Researcher: A tryptophan one residue from the target's C-terminus offers a broad ring for a binder to lean on. The target is DNA-3-methyladenine glycosylase II from Coriobacteriia, and the binder is a nanobody, numbered sequentially.

Target: MKYIGDLEYSRPESAFHSLAHSIIEQMLSMKAGRAIESRLRELCDGDYTPECIAGIPAENIKSCGMSFRKVQSLKTLAEYALANDLESLAELPDEDVYKTLVQLPGIGKWTCDMFLLFYLGRPDILPVEDGALRQAFEWLYGAPIVSKEVQAVVCSLWRPYSSTAVRYLYRALNTGLVKEFAQPEMLWS

Starting nanobody: DVQLQESGGGSVQAGGSLTLSCTASGLTSPPAGMGWYRQAPGKERELIATIISPIIKMYKDSVQGRFIITRDNTGDNTKSTVTLQMNRLKPEDTAVYYCNTVSLSELKETWGQGTRVTVSS

The predicted pose of the binder on its target:
Amino acid sequence: MKYIGDLEYSRPESAFHSLAHSIIEQMLSMKAGRAIESRLRELCDGDYTPECIAGIPAENIKSCGMSFRKVQSLKTLAEYALANDLESLAELPDEDVYKTLVQLPGIGKWTCDMFLLFYLGRPDILPVEDGALRQAFEWLYGAPIVSKEVQAVVCSLWRPYSSTAVRYLYRALNTGLVKEFAQPEMLWS
Amino acid sequence: DVQLQESGGGSVQAGGSLTLSCTASGLTSPPAGMGWYRQAPGKERELIATIISPIIKMYKDSVQGRFIITRDNTGDNTKSTVTLQMNRLKPEDTAVYYCNTVSLSELKETWGQGTRVTVSS
């Protein structure tokens, strides 16, 4: 019996929503991040659009429970989205998406990786700094993904399709398999 | 001292099937993953399929739904066998197919010598 079936994942509403969600969620629990995001949706009459985020005073957004740095990042992203077609990032190779997005304050490698992986659906994304991936990788191999020696050897089997492995590992965490089984070989018996 | 032995290559008409087998021997621990790559004349070696855990199999898009990778979970802990069932073969599948395995205990990968697959029109 397979414990994890074919991958299905939900895509965010837009490029803006994908990036804004990641900014809001940075260094927060999923519960805390969702509470803030819910309050921001209420402030924006159900949907936080670039127009809403750019137009509302920063203090109002901060009152949703996020740091002023995150408010500044959201406002800069909103202004960028009003001046540029964020959906056109889909036309760029991964490295050019990174170069474009990391110029925005509060957007680093992790936020770009989540965008490439979950919104743009790129096939070879390996977000080695993500805590969930580190946990699932340790479960899978008994070795730390942050070790460059481990990466060089193991990820040769993953490339150029690393995102498939990453998505399956996230599903193994989300379905509780990582907590239930000490190692993945136990799933085959 | 890990050694890989591939078998099952050969010639077949388009639409036919072949099964490749690869046995890794001399293992001190289960491999971190096993995969199949291919190299057509004048082209770079490309990943076709890999099995890296009971729950993770990955396929190149052009073979998805036609090729099936499986790993034998039984037998001796010093050996591991992976198979690649290739169905509905096309002339563009013609290549030398290489098995690959990865050892975390030695932090290295091992390659087979390759087995030739020829698909004629």
């Amino acid at each position: 019996m397979k414990y994890i079936g074919d991958l299905e994942y939900s895509r965010p509403e837009s490029a803006f929503h994908s990036l804004a969600h990641s900014i809001i969620e940075q260094m927060l629990s999923m519960k805390a991040g969702r509470a803030i995001e819910s309050r921001l949706r209420e402030l924006c009459d159900g949907d936080y659009t670039p127009e809403c985020i750019a137009g509302i005073p920063a203090e109002n957004i901060k009152s949703c429970g996020m740091s002023f740095r995150k408010v500044q990042s959201l406002k800069t992203l909103a202004e960028y989205a009003l001046a540029n077609d964020l959906e056109s990032l889909a036309e760029l190779p991964d490295e050019d998406v990174y170069k474009t997005l990391v110029q925005l304050p509060g957007i680093g490698k992790w936020t770009c990786d989540m965008f490439l992986l979950f919104y743009l659906g790129r096939p070879d994304i390996l977000p080695v700094e993500d805590g969930a991936l580190r946990q699932a990788f340790e479960w899978l191999y008994g070795a730390p993904i942050v070790s460059k020696e481990v990466q060089a050897v193991v990820c040769s089997l993953w490339r150029p399709y690393s995102s498939t492995a990453v998505r399956y590992l996230y599903r193994a965490l989300n379905t509780g398999l990582v907590k239930e089984f000490a190692q993945p070989e136990m799933l085959w018996s | 001292d890990v050694q890989l032995q591939e078998s099952g290559g050969g010639s077949v008409q388009a639409g036919g099937s072949l099964t490749l087998s690869c046995t890794a021997s001399g293992l001190t621990s289960p491999p971190a993953g096993m995969g199949w790559y291919r190299q057509a004349p004048g082209k770079e070696r490309e990943l076709i399929a890999t099995i890296i855990s009971p729950i993770i199999k990955m396929y190149k898009d052009s073979v998805q739904g036609r090729f099936i990778i499986t790993r034998d979970n039984t037998g001796d802990n010093t050996k591991s066998t992976v198979t690649l069932q290739m169905n509905r073969l096309k002339p563009e599948d013609t290549a030398v197919y290489y098995c690959n395995t990865v050892s975390l205990s030695e932090l290295k990968e091992t390659w087979g010598q390759g087995t030739r697959v020829t698909v004629s029109s």

Modeller: That tryptophan is the target's W188. All structures and outcomes here are computed by prediction, with nothing measured in a lab.

Researcher: Is I to F at position 56, in the binder's CDR2, beneficial, detrimental or neutral?

Modeller: Detrimental, by prediction. I56 lies against the target's A165, Y168 and L169, whereas the mutant has no reliable pose. A rigid ring may be too bulky there.

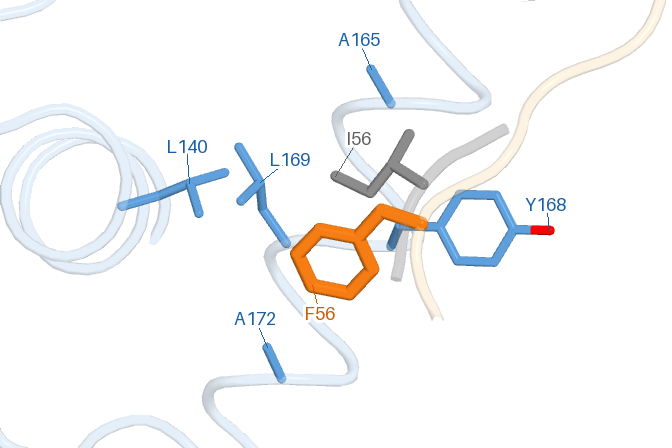
I to F at position 56 near target A165, Y168 and L169, with the old side chain gray, the new orange and target residues blue. The close-ups each come from a single predicted structure, whose polar contacts are dashed; the text goes by what most predictions agree on, which may be fewer bonds.

Researcher: Is K to P at position 57, also in CDR2, tolerated without loss of affinity?

Modeller: No, predicted affinity is lost. K57 only grazes the target's T164 and Y168, yet the mutant cannot be placed confidently. Proline may distort the loop's backbone.

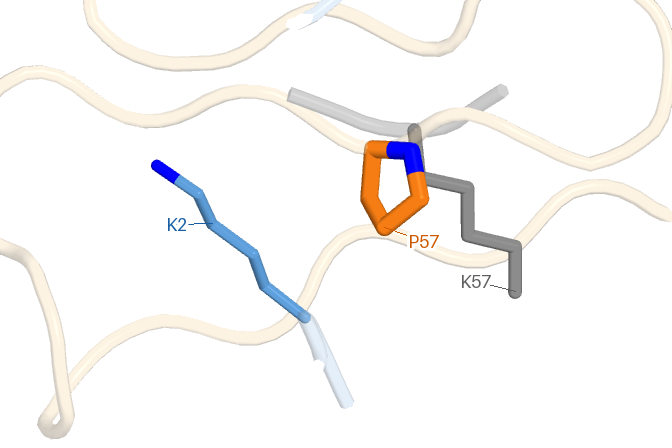
K to P at position 57, with target K2.

Researcher: Can a mutant with A to W at position 32 in CDR1, plus I to M at position 51 and S to F at position 53 in CDR2, out-bind the starting design?

Modeller: No, it is predicted to fall short. A32 hydrogen-bonds through its backbone to the target's Y141, I51 rests on W188, and S53 brushes it. No convincing pose remains. Two new rings could crowd the site, but no single mutation can be blamed.

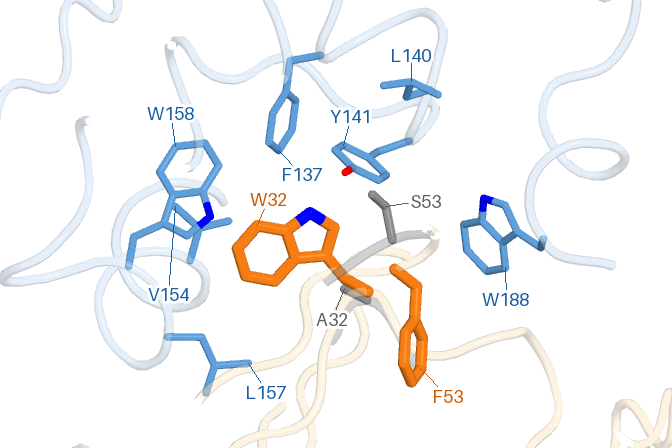
A to W at position 32 and S to F at position 53, near target L140, Y141 and W188.

Researcher: How would you label M to I at position 58, in CDR2?

Modeller: Beneficial in the prediction, so it is carried forward. Isoleucine keeps methionine's contacts with the target's W158, Y161 and T164, losing A165. Meanwhile the binder's I52 gains target Y141, and its R71 forms a salt bridge with target E185. The stiffer, branched side chain may seat the loop better.

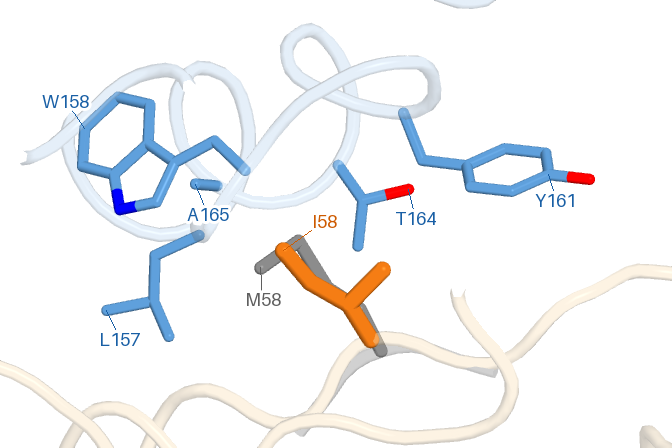
M to I at position 58, near target W158, Y161 and T164.

Researcher: Does affinity survive I to L at position 52, in CDR2?

Modeller: No, it is expected to drop. The residue keeps the target's W158 but trades L140 and Y141 for L157, and the binder's R71 loses its salt bridge. Moving a branch seems enough to change the fit.

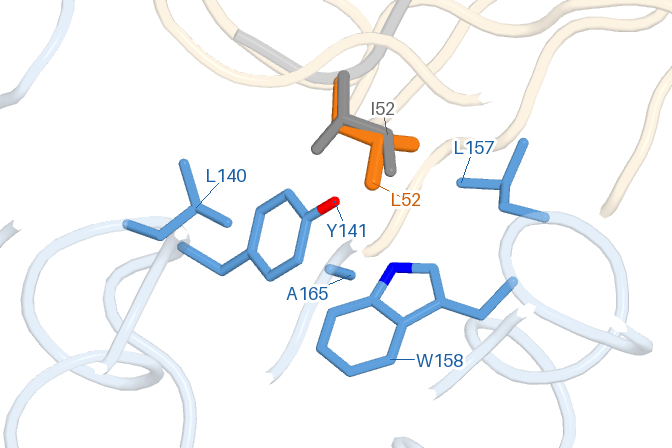
I to L at position 52, among target L140, Y141, L157 and W158.

Researcher: Can I to L at position 52, with I to M at position 56 and E to V at position 109 in CDR3, out-bind the best design so far?

Modeller: Yes, in the model it can, and all three stay. L52 makes the same trade as before. M56 holds the target's Y168 and L169, exchanging A165 for L140, while V109 gives up a hydrogen bond to target S156 and only skims the surface. Since L52 alone hurts, one or both companions presumably compensate, perhaps through methionine's flexibility or the removal of a charge.

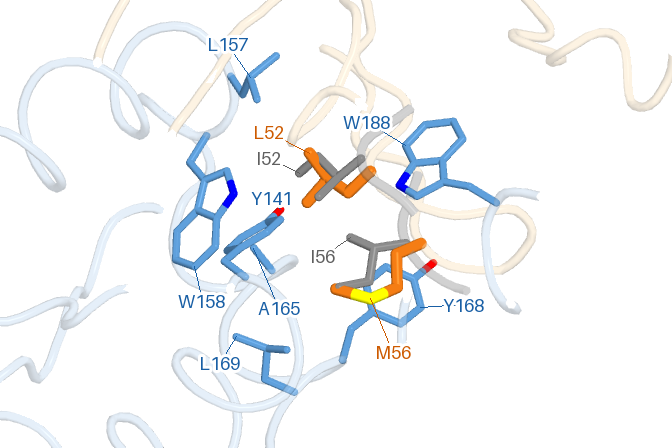
I to M at position 56 and I to L at position 52, near target W158, Y168 and L169.

Researcher: Which label fits S to R at position 53?

Modeller: Detrimental, as modelled. Serine hardly reaches the target's W188, while arginine lies against W188 and Y141 and hydrogen-bonds to the L140 backbone. Those added contacts don't explain the loss, though confining a large charged group could be costly.

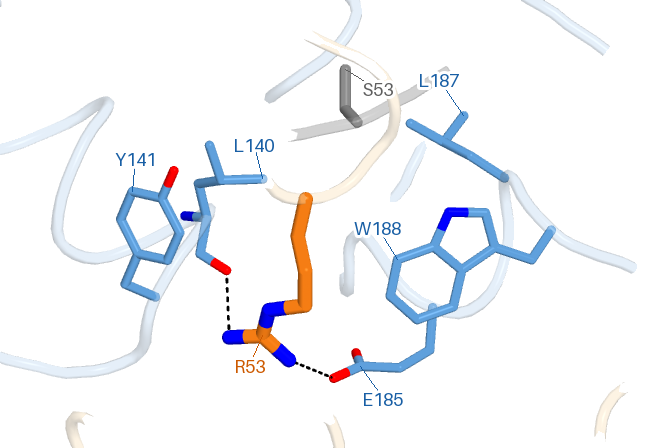
S to R at position 53, near target L140, Y141 and W188.

Researcher: Is V to S at position 102, in CDR3, tolerated?

Modeller: No, computed affinity falls. Valine covers the target's V153 and L157, serine only L157. A small hydroxyl probably suits this greasy helix face poorly.

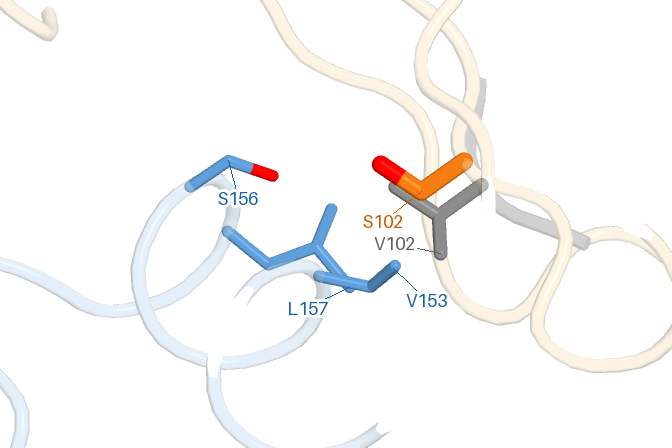
V to S at position 102, near target V153 and L157.

Researcher: Can M to I at position 56, I to M at position 58 and V to E at position 109 together beat the best design so far?

Modeller: No, they are predicted to fall far short. E109 regains its hydrogen bond to the target's S156, but position 56 loses L140, position 58 swaps Y161 for A165, and the binder's L47 and T50 let go of Y161 and L157. One recovered bond apparently cannot pay for that packing.

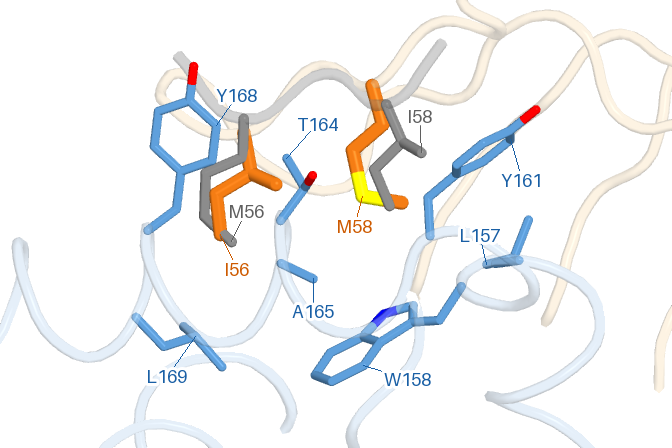
I to M at position 58 and M to I at position 56, near target W158, Y161 and Y168.

Researcher: Is P to E at position 30, in CDR1, beneficial, detrimental or neutral?

Modeller: Neutral, by prediction, so proline stays. Its contact with the target's E185 gives way to a hydrogen bond with W188, seemingly an even exchange.

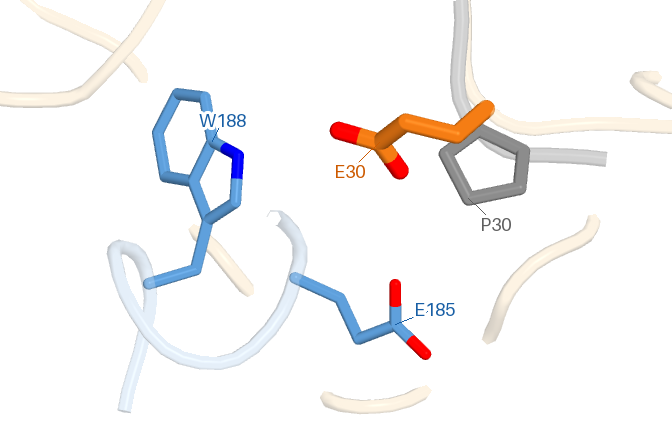
P to E at position 30, near target E185 and W188.

Researcher: Is S to T at position 53 tolerated?

Modeller: Yes, predicted affinity even improves, and threonine is kept. It settles on the target's W188, which serine only brushes. The binder's I55 gains target I4 and W188, and its L52 gains A165, although M56 loses L140 and L169. One extra methyl seems to fill the space without arginine's bulk.

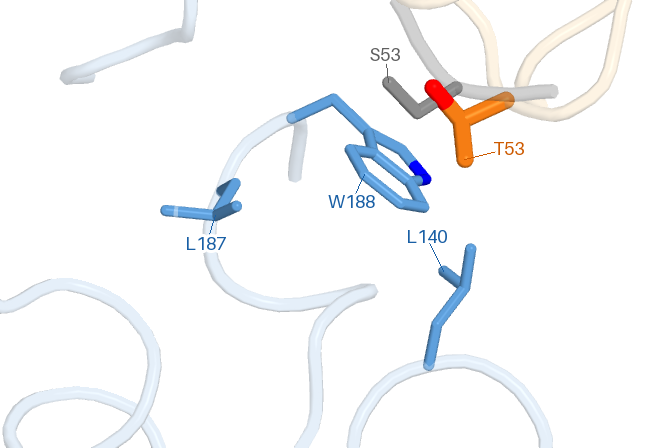
S to T at position 53, near target L187 and W188.

Researcher: Can I to L at position 55 in CDR2, with L to I at position 104 in CDR3, out-bind the best design so far?

Modeller: No, the prediction is a tie, so neither is adopted. Position 55 keeps the target's W188 and exchanges I4 for L187. Position 104 adds F137 to Y141 and V150. The chemistry hardly changes.

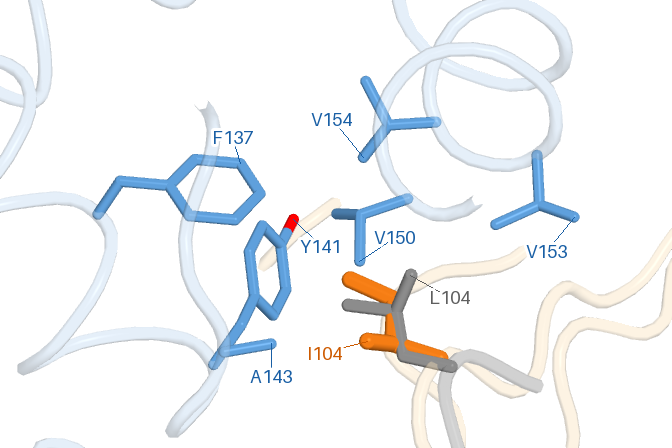
L to I at position 104, near target F137, Y141 and V150.

Researcher: What label does L to V at position 52 get?

Modeller: Detrimental in the model. Leucine contacts the target's L157, W158 and A165, but valine only Y141, and the binder's I55 slips off I4 and W188. Valine is probably too short.

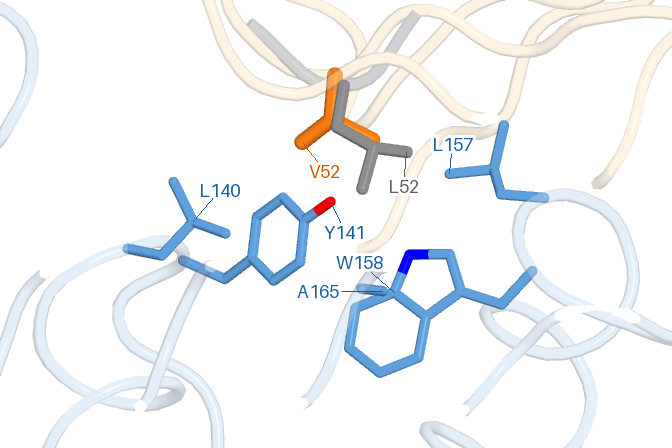
L to V at position 52, near target Y141, L157 and W158.

Researcher: Is M to W at position 34, in CDR1, tolerated?

Modeller: Yes, with predicted affinity about unchanged, so methionine remains. Either side chain just grazes the target's L157, which suggests a peripheral position.

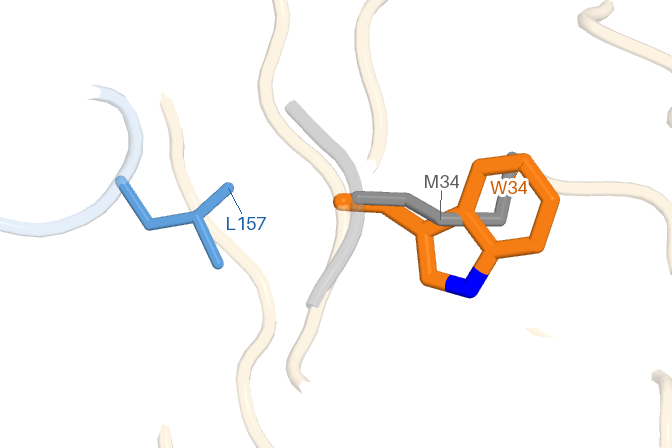
M to W at position 34, near target L157.

Researcher: Can I to L at position 55, with L to R at position 104, out-bind the best design so far?

Modeller: Yes, it is predicted to, and both are kept. The pose shifts, and L55 moves onto the target's L177. Where L104 touches Y141 and V150, R104 hydrogen-bonds to the backbone of W139 and L140, lies along Y141, G142 and Q183, and forms a salt bridge with E185. The same L55 only ties when paired with I104, which points to arginine.

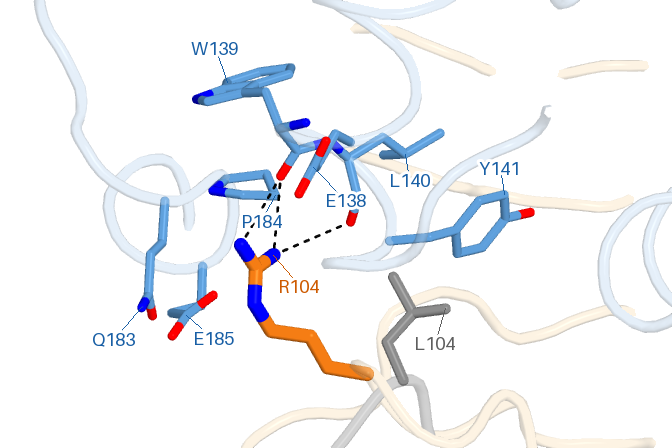
L to R at position 104, with the old binder laid onto the new pose, near target W139, L140 and E185.

Researcher: How do you label L to A at position 52 with P to L at position 54, both in CDR2?

Modeller: Detrimental, as computed. Alanine keeps the target's L140 but loses W158, and leucine only skims L187 and W188, where proline sits snugly. Either mutation could be responsible.

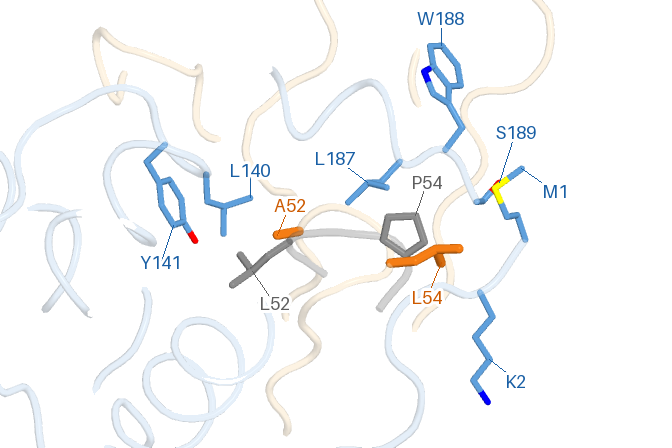
P to L at position 54 and L to A at position 52, near target L140, L187 and W188.

Researcher: Does affinity survive R to Y at position 104?

Modeller: No, it is expected to fall. Tyrosine lies against the target's Y141 and V154, without arginine's hydrogen bonds or salt bridge. That suggests the charged tip matters more than size.

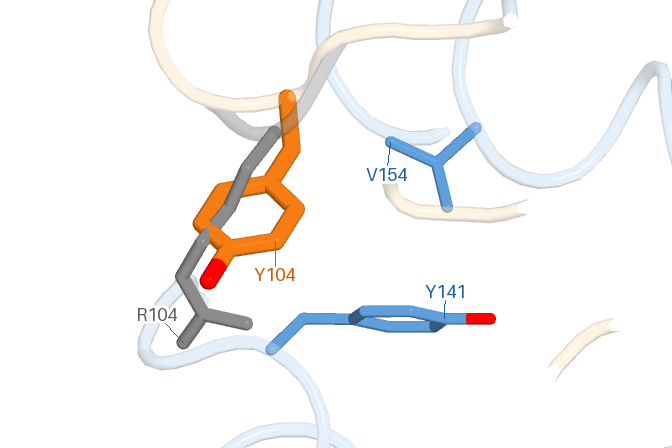
R to Y at position 104, with the old binder laid onto the new pose, near target Y141 and V154.

Researcher: Can T to S at position 53 with P to V at position 54 beat the best design so far?

Modeller: No, it falls short in the prediction. Both positions loosen from the target's L187, and position 54 loses W188. A new hydrogen bond from the binder's R104 to target Q183 apparently doesn't compensate.

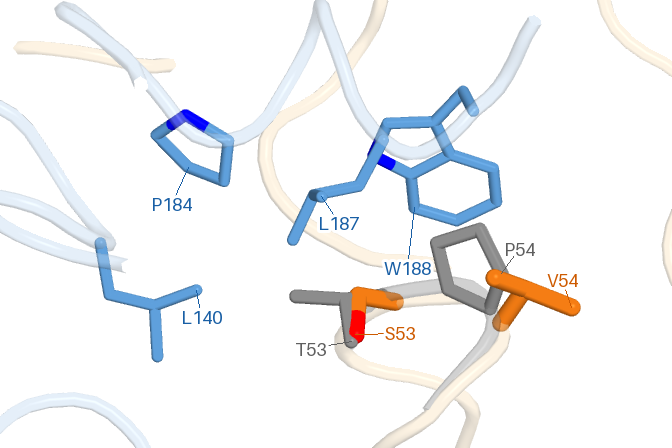
T to S at position 53 and P to V at position 54, near target L187 and W188.

Researcher: Which design is best overall?

Modeller: The one carrying L52, T53, L55, M56, I58, R104 and V109, predicted to be far better than the start, with a confidently modelled interface.

Final nanobody: DVQLQESGGGSVQAGGSLTLSCTASGLTSPPAGMGWYRQAPGKERELIATILTPLMKIYKDSVQGRFIITRDNTGDNTKSTVTLQMNRLKPEDTAVYYCNTVSRSELKVTWGQGTRVTVSS

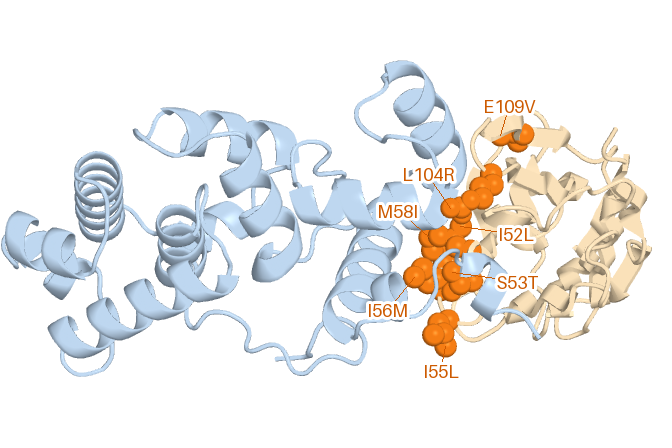
The final complex, with the target pale blue, the binder pale orange and side chains that differ from the start as orange spheres.

Researcher: So what does this target want from a binder?

Modeller: The predictions favor a closely fitted, largely nonpolar CDR2. That means leucine at 52 against the target's L140 and W158, threonine and proline at 53 and 54 by L187 and W188, methionine at 56 on Y168 and L169, and isoleucine at 58 by Y161. Leucine at 52 fares well only alongside the changes at 56 and 109. In CDR3, they favor valines at 102 and 109 over the target's L157, and arginine at 104 reaching E185 and the backbone of W139 and L140. They disfavor a ring at 56, proline at 57, arginine at 53, serine at 102, tyrosine at 104, and shortening 52.